# Comparing antibody variants against a mannitol PTS domain

The target is the EIIA type-2 domain of the *Escherichia coli* PTS system mannitol-specific EIICBA component.

Target sequence: FKLGAENIFLGRKAATKEEAIRFAGEQLVKGGYVEPEYVQAMLDREKLTPTYLGESIAVPHGTVEAKDRVLKTGVVFCQYPEGVRFGEEEDDIARLVIGIAARNNEHIQVITSLTNALDDESVIERLAHTTSVDEVLELLAGR

Starting antibody Fv, with each chain numbered sequentially: VH: QVQLVQSGAEVKKPGASVKVSCKASGYEIELFDMHWVRQAPGQGLEWMGYIFDGGIFIKYNEKFKGKATMTSDTSASTAYMELSSLRSDDTAVYYCARTSENGRSLAYWGQGTTVTVSS VL: DIVMTQSPSTLSASVGDRVTITCKASQSIKKRLAWYQQKPGKAPKLLISDASTLQSGVPSRFSGSGSGTEFTLTISSLQPDDFATYFCQQYYRLPLTFGQGTKLEIK

Predicted structure:
């Protein structure tokens, strides 16, 4: 699992989940993880079913058809302290929007590390409010 | 029509492994969480974890970390759950279940796979 | 972990009776509560989501209510098909947890 400071974006605001998804996708493009067409694939995927997982976490990613657009496995961590609605219920509010590009065989270890860190409600609250990129690294991958 | 069809019953000795399959039809398996739930004989239901979007996200109940391994094969529309180092108290019926279209309740269930571990 | 406690564990009743099963959560789960019916040898069947929303195809004699920590499942007039085990389940926070079950038996 490789999450570097260059993939962490704190203090963001968005009016809609589409704005948050587009931002995450653009950062995946800039980081060399995906081709530009992946951004629309992420928006298309969200239309099918929300990628909101509960506990203030959304995980936007592309459609199955866009797998060939993934150049390497990676994530972008985007923090929205004021929240962005990502689900069908009014209180399905994401404060952590984690954009994902994954190749089939590489994603398991990356996802396991991320989901282990995000099992802890106190960690989620710190991640949702921190202004420190180093704290995000310590909480998610700094072991 | 959403359907989840699981592999057949298994009888195993202690220390062995078993891999249960759950074939999905009527939807694209990567679009929804696939949960695994166990029920020991005469007991209630216990959530084991879920796998989402071809394995991009996997969450395990802490009780089953190291015991269970969840995978999926989106091209075969099939989710898998492997249990390792089987013990007699792993004897149970194992269900796969999918969330509803608009929430996280478990709306669709496989028929269950009985795993019996005996010496 | 959020502990879900059902009462009673076993309930004896007759066809035509009104029955109520209670589910208590160890902390608020808002309305993120489902009820399932399970018959012997069969998978659970979702009856109610979001504490009170009846699933398609479920008879209107079933109803659910509650929010926060206390929830009820009510069957207004029991039918022979309703004798089964009932589980509540919270989906507010991981790990997902079920109540221990309530077996509804013929008196």
């Amino acid at each position: 699992f490789k999450l570097g400071a260059e993939n962490i974006f704190l203090g963001r605001k968005a009016a809609t989940k589409e704005e948050a998804i587009r931002f995450a996708g653009e950062q995946l493009v800039k980081g060399g993880y995906v081709e530009p067409e992946y951004v629309q694939a992420m928006l298309d995927r969200e239309k099918l079913t929300p990628t909101y997982l509960g506990e203030s976490i959304a995980v936007p990613h592309g459609t199955v058809e866009a797998k060939d657009r993934v150049l390497k496995t990676g994530v972008v961590f985007c923090q929205y302290p004021e929240g962005v609605r990502f689900g069908e219920e009014e209180d399905d509010i994401a404060r952590l929007v984690i954009g994902i590009a994954a190749r089939n065989n590489e994603h398991i270890q990356v996802i396991t590390s991320l989901t282990n860190a995000l099992d802890d409600e106190s960690v989620i609250e710190r991640l949702a409010h921190t202004t420190s990129v180093d704290e995000v690294l310590e909480l998610l991958a700094g072991r | 029509q959403v359907q989840l069809v699981q592999s057949g019953a298994e009888v195993k000795k202690p220390g062995a492994s078993v891999k249960v399959s759950c074939k999905a039809s009527g939807y694209e398996i990567e679009l929804f969480d696939m949960h695994w739930v166990r029920q020991a004989p005469g007991q209630g239901l216990e959530w084991m974890g879920y796998i989402f979007d071809g394995g991009i996200f996997i969450k395990y109940n802490e009780k089953f970390k190291g015991k269970a391994t969840m995978t999926s094969d989106t091209s075969a529309s099939t989710a898998y759950m492997e249990l390792s180092s089987l013990r007699s108290d792993d004897t149970a019926v194992y269900y796969c279940a999918r969330t509803s279209e608009n929430g996280r309740s478990l709306a669709y269930w496989g028929q269950g796979t009985t795993v019996t571990v005996s010496s | 972990d959020i502990v879900m406690t059902q009462s009673p564990s076993t309930l004896s009743a007759s066809v035509g009776d009104r029955v109520t099963i209670t589910c208590k959560a160890s902390q608020s789960i808002k309305k993120r509560l489902a009820w399932y019916q399970q018959k012997p040898g069969k998978a659970p069947k979702l009856l109610i989501s979001d504490a009170s929303t009846l699933q398609s195809g479920v008879p209107s004699r079933f109803s659910g209510s509650g929010s926060g920590t206390e929830f009820t499942l009510t069957i207004s007039s029991l039918q022979p098909d309703d004798f089964a085990t009932y589980f509540c389940q919270q989906y507010y926070r991981l790990p997902l947890t079920f109540g221990q079950g309530t077996k509804l038996e013929i008196k």

All structures and outcomes here are predictions from a structural model, and none has been verified by measurement.

## Round 1

Q: The starting design has no reliable pose, so its contacts are unknown. Estimate whether light-chain D50N improves, impairs, or maintains binding.

A: It likely improves binding in the model, and becomes the baseline. N50 only grazes target E89, so the benefit may come from removing a negative charge near that glutamate.

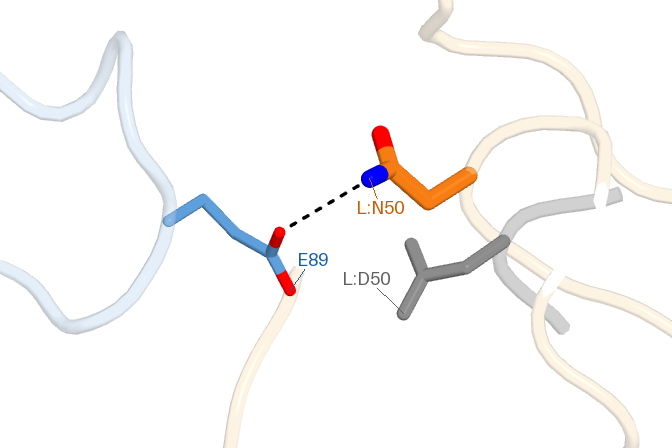
Light-chain D50N, with the old side chain gray, the new one orange and target E89 blue. The close-ups each come from a single predicted structure, whose polar contacts are dashed; only those that persist from model to model count as bonds in the text.

## Round 2

Q: Light-chain R93 forms salt bridges with target E55 and E121. Is the R93K variant predicted to bind more strongly?

A: No, it is predicted to bind more weakly, so R93 stays. Lysine keeps only the E121 bridge, perhaps because its single amine cannot span both acids as arginine's broader tip does.

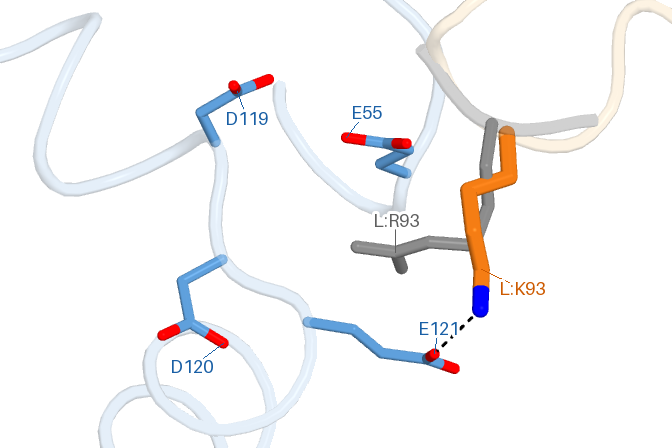
Light-chain R93K beside target E55, D119, D120 and E121.

## Round 3

Q: Heavy-chain F52 rests against target L53 and H61, and heavy-chain F57 against target L53, V59, I100, I111 and T115. Say whether F52Y with F57W raises predicted binding.

A: It does, by a large margin, and both changes enter the baseline. Y52 adds a hydrogen bond to target R45 and contact with V59, while W57 also reaches target I57, L114 and L118. The hydroxyl and the fuller coverage of a hydrophobic patch may both help, but this round cannot separate them.

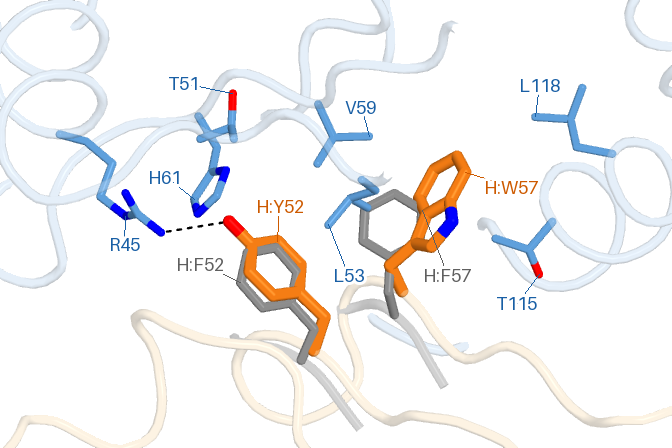
Heavy-chain F52Y and F57W among target R45, L53, V59, H61, T115 and L118.

## Round 4

Q: Light-chain L94 touches target E55 and hydrogen-bonds to it through its own backbone. Is predicted binding lower or higher after L94T?

A: Neither; it is essentially the same, and the baseline stands. Threonine adds a side-chain hydrogen bond to E55, possibly offset by heavy-chain W57 losing some hydrophobic contact.

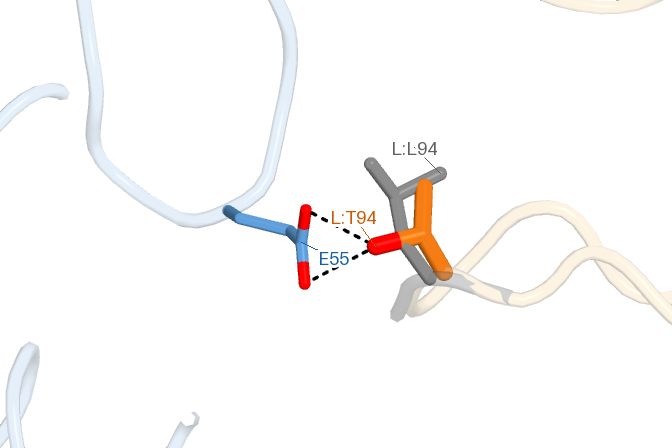
Light-chain L94T beside target E55.

## Round 5

Q: Heavy-chain D53 hydrogen-bonds to target H61, and light-chain Y91 to target E89. Estimate how D53S with Y91R affects binding.

A: The pair is expected to impair binding and is dropped. Serine keeps the H61 bond and arginine forms a salt bridge with E89, so these contacts do not explain the decline.

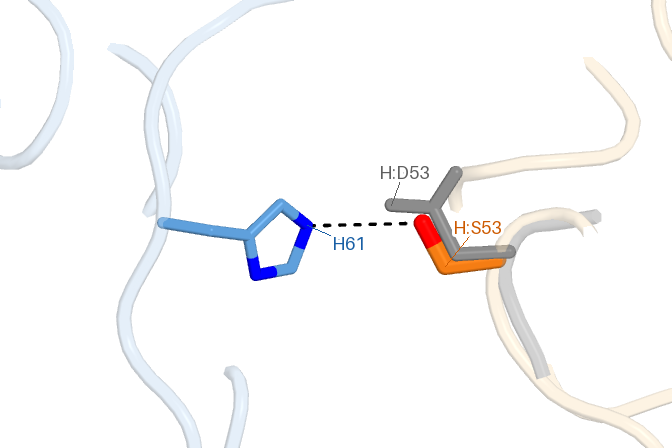
Heavy-chain D53S beside target H61.

## Round 6

Q: Heavy-chain Y52 hydrogen-bonds to target R45 and lies against L53, V59 and H61. Is the Y52F variant predicted to bind more strongly?

A: No, it appears weaker in the model, so Y52 stays. Phenylalanine keeps the ring contacts but loses the R45 bond, and heavy-chain W57 loses some packing. The hydroxyl probably helps seat this loop.

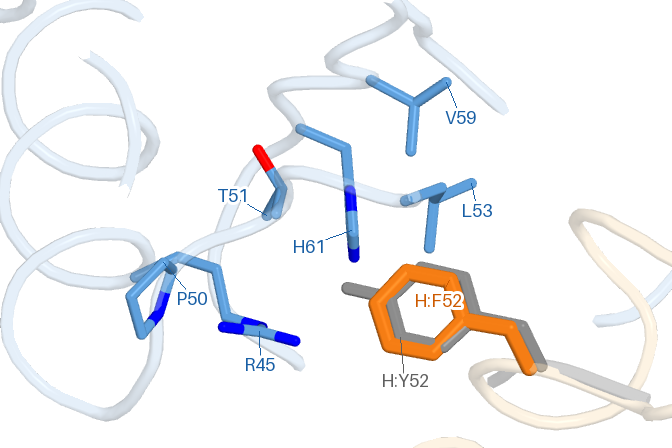
Heavy-chain Y52F among target R45, L53, V59 and H61.

## Round 7

Q: Heavy-chain E30 touches target V64, and heavy-chain N102 touches target E88. Say whether E30M with N102S raises binding.

A: It doesn't; computed binding is flat, and neither change is kept. Methionine still meets V64, while serine only brushes target E88 and E89. Both positions seem to tolerate some variation.

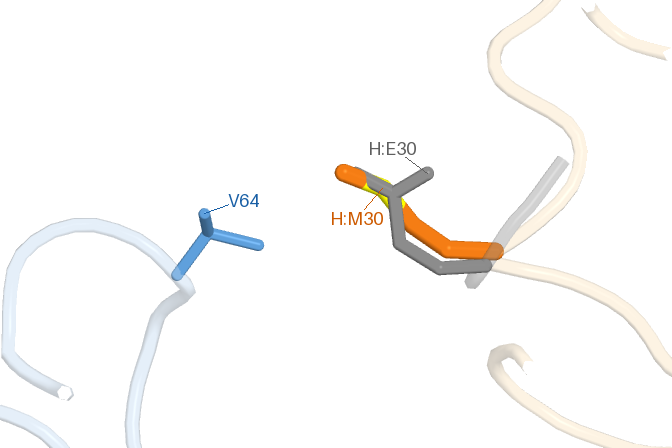
Heavy-chain E30M beside target V64.

## Round 8

Q: Heavy-chain F32 rests on target T49, and heavy-chain G55 grazes target I108. Is predicted binding lower or higher after F32H with G55F?

A: Lower, so the baseline holds. H32 still meets T49, and F55 reaches target K67, A102 and H107, but heavy-chain W57 loses target I100 and I111. Bulk in place of glycine may shift the loop, though the histidine could also be responsible.

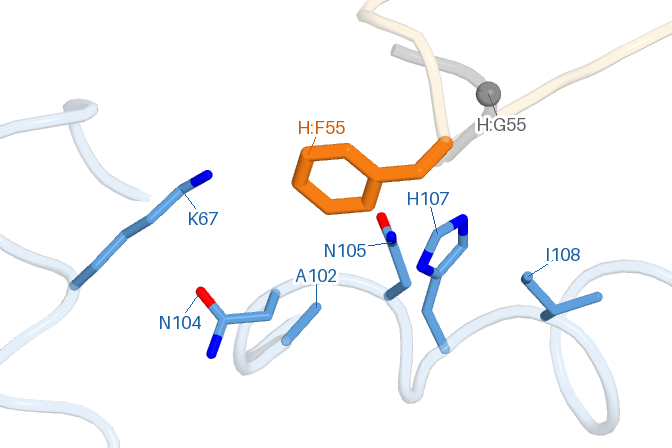
Heavy-chain G55F among target K67, A102, H107 and I108.

## Round 9

Q: Light-chain R32 forms salt bridges with target E89 and D92 and a hydrogen bond with the D91 backbone. Light-chain L94 contacts target E55. Estimate how R32K with L94T affects binding.

A: Modelled binding improves, and both changes join the baseline. K32 keeps both bridges without the backbone bond, T94 adds a hydrogen bond to E55, and light-chain K31 now pairs with target E90. Since L94T alone is neutral, the lysine appears to matter, by itself or with threonine, perhaps by fitting the acidic loop better.

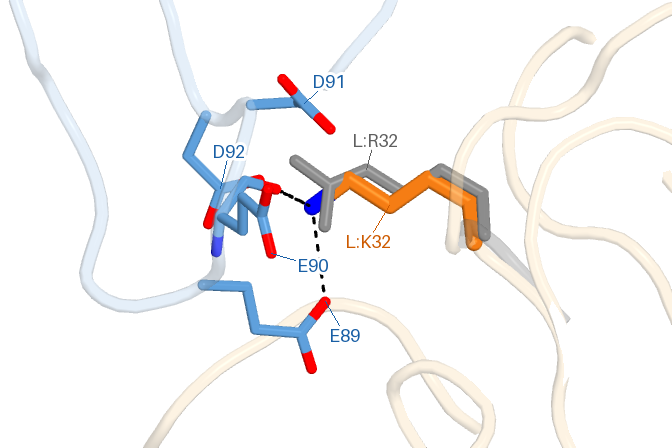
Light-chain R32K beside target E89, E90, D91 and D92.

## Round 10

Q: Light-chain N50 now lies against target E89. Is the N50D variant predicted to bind more strongly?

A: No, it appears comparable in the model, and N50 stays. Aspartate keeps the contact despite bringing like charges together. Any repulsion seems to matter less than in round 1, possibly because the interface is better anchored elsewhere.

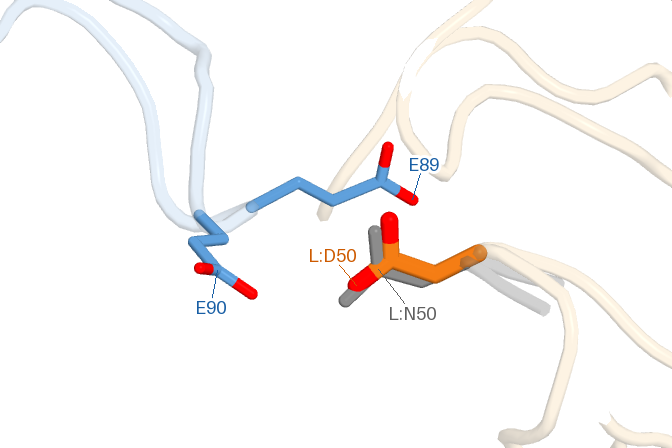
Light-chain N50D beside target E89 and E90.

## Round 11

Q: Light-chain N50 touches target E89, while light-chain R93 touches target E55 and forms a salt bridge with E121. Say whether N50D with R93K raises binding.

A: It doesn't; predicted binding is flat, and the baseline is unchanged. D50 again sits near E89, and K93 preserves arginine's contacts. Unlike in round 2, R93 has no E55 bridge to lose, which may explain the tolerance.

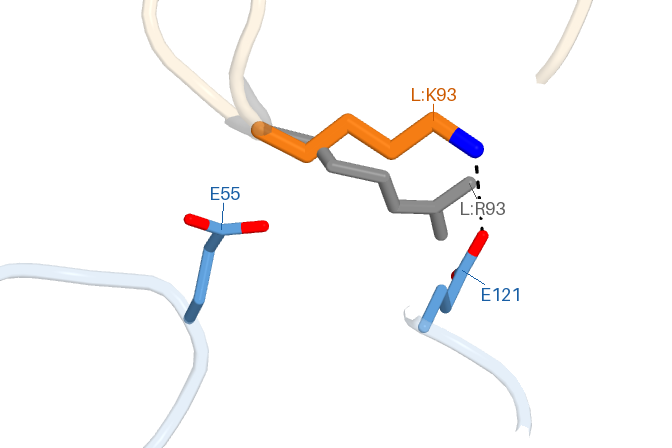
Light-chain R93K beside target E55 and E121.

## Round 12

Q: Heavy-chain W57 covers target L53, I57, V59, I111, L114, T115 and L118, and heavy-chain N102 touches target E88. Is computed binding lower or higher after W57F with N102R?

A: Lower, and both are discarded. Arginine gains a salt bridge to E88, but phenylalanine no longer reaches target I57 or L114. Reduced hydrophobic coverage is the likely cost, although neither change is tested alone.

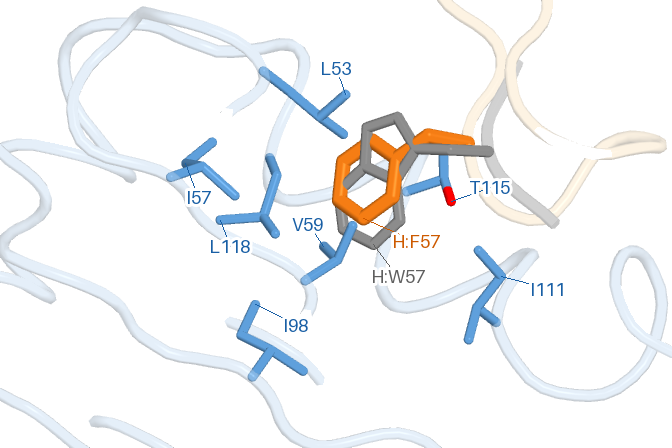
Heavy-chain W57F among target L53, I57, V59, I111, T115 and L118.

## Round 13

Q: Heavy-chain Y52 bonds to target R45 and shares the hydrophobic patch with heavy-chain W57. Estimate whether Y52L with W57M improves, impairs, or maintains binding.

A: It is expected to impair binding, so both aromatics remain. Leucine loses the R45 bond and only skims target L53 and V59, while methionine retains just L53 and T115. Hydrophobicity without broad rings seems insufficient here.

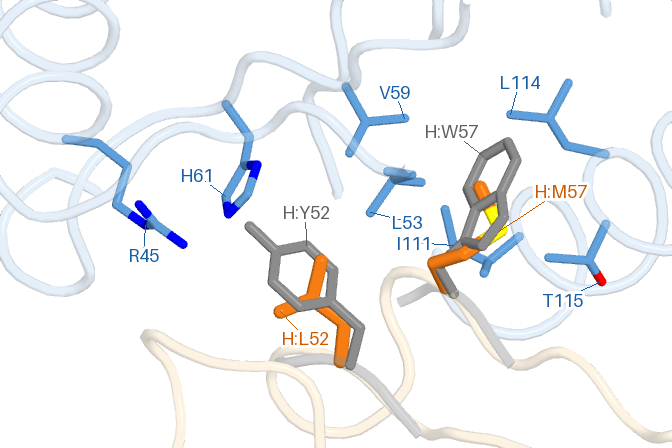
Heavy-chain Y52L and W57M among target R45, L53, V59, H61 and T115.

## Round 14

Q: Light-chain S49, in the framework, lies just within reach of target E89. Is the S49K variant predicted to bind more strongly?

A: No, the prediction is comparable, and S49 stays. Lysine also makes only glancing contact, probably too peripheral for its charge to help.

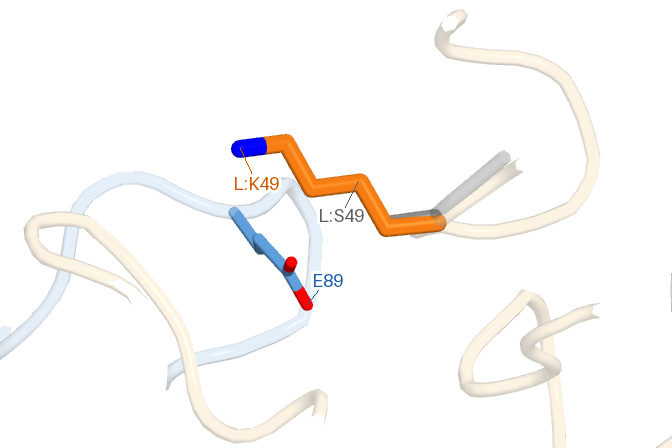
Light-chain S49K beside target E89.

## Round 15

Q: Heavy-chain R104 hydrogen-bonds to the backbone of target Y52 and L53, and light-chain Y92 brushes target E55. Say whether R104F with Y92L raises binding.

A: It doesn't; it lowers predicted binding, and neither is kept. F104 lies against target Y52, L53 and G54 without those bonds, while L92 still scarcely meets E55. The lost hydrogen bonds are a plausible cause, though not an isolated one.

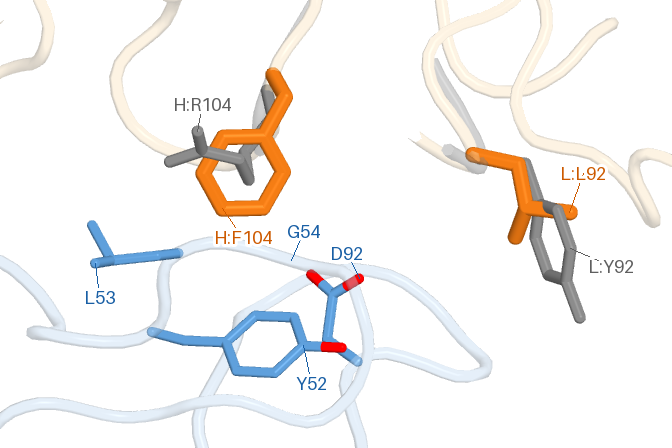
Heavy-chain R104F and light-chain Y92L with target Y52, L53, G54 and D92.

## Round 16

Q: Light-chain K30 rests against target D91. Is modelled binding lower or higher after K30R?

A: Neither; it is essentially the same, so K30 remains. Arginine adds a salt bridge to D91, but packing lost elsewhere may cancel any benefit.

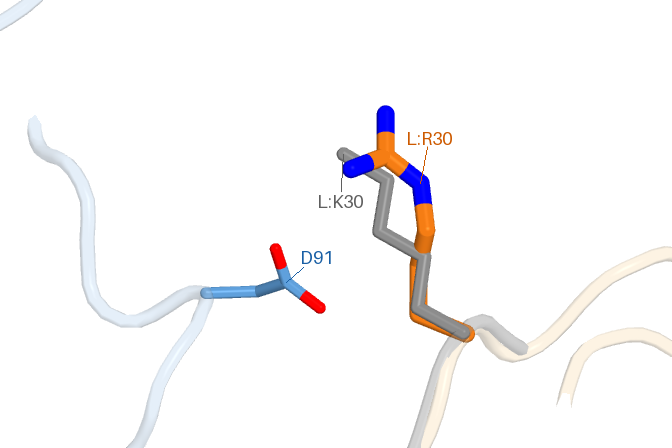
Light-chain K30R beside target D91.

## Round 17

Q: Heavy-chain Y52 contacts target R45, L53, V59 and H61, and light-chain N50 touches target E89. Estimate how Y52W with N50H affects binding.

A: The pair likely impairs modelled binding and is dropped. Histidine adds a hydrogen bond to target D91, while tryptophan gains target T51 but loses V59 and the R45 bond. That last loss may be the cause, as in round 6, though the histidine cannot be ruled out.

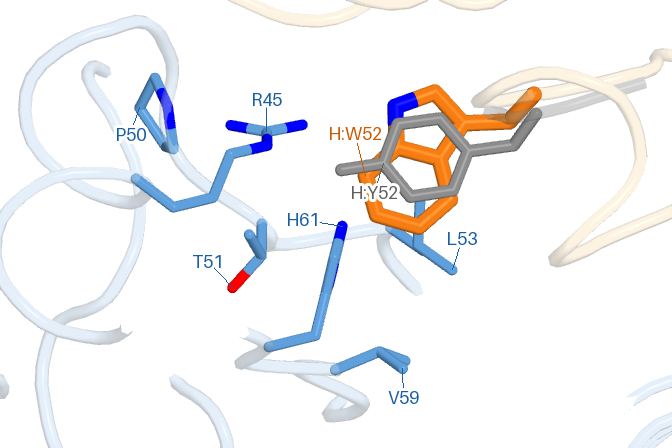
Heavy-chain Y52W among target R45, T51, L53, V59 and H61.

## What this target wants

The best design is the round 9 variant, predicted to bind far better than the start. It carries heavy-chain F52Y and F57W with light-chain R32K, D50N and L94T.

Final sequence: VH: QVQLVQSGAEVKKPGASVKVSCKASGYEIELFDMHWVRQAPGQGLEWMGYIYDGGIWIKYNEKFKGKATMTSDTSASTAYMELSSLRSDDTAVYYCARTSENGRSLAYWGQGTTVTVSS VL: DIVMTQSPSTLSASVGDRVTITCKASQSIKKKLAWYQQKPGKAPKLLISNASTLQSGVPSRFSGSGSGTEFTLTISSLQPDDFATYFCQQYYRTPLTFGQGTKLEIK

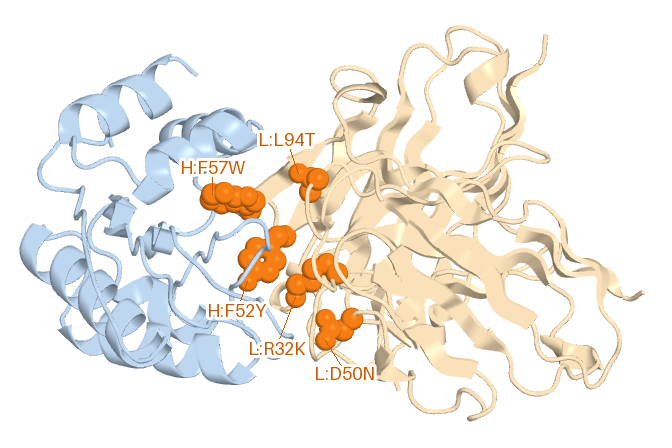
The final complex, with the target pale blue, the binder pale orange and side chains that differ from the start as orange spheres.

The predictions favor two aromatics in the second heavy-chain binding loop. Tryptophan at 57 covers the hydrophobic patch around target L53, V59 and L114, and tyrosine at 52 combines packing with a hydrogen bond to target R45. Heavy-chain 104 appears to suit a donor such as arginine, which can bond to the target's backbone.

Around this core, the model favors positive and polar residues facing the target's acids. Light-chain K31 and K32 meet the target's E89–D92 loop, with neutral light-chain N50 alongside. Light-chain R93 and T94 engage target E121 and E55, and heavy-chain K59 pairs with target E55 and D119.

The predictions argue against shrinking the aromatics or losing the tyrosine hydroxyl and, less certainly, against bulk at heavy-chain 55. An extra salt bridge is not enough in itself: the variants with arginine at light-chain 30 or 91, or at heavy-chain 102, each gain one without improving computed binding.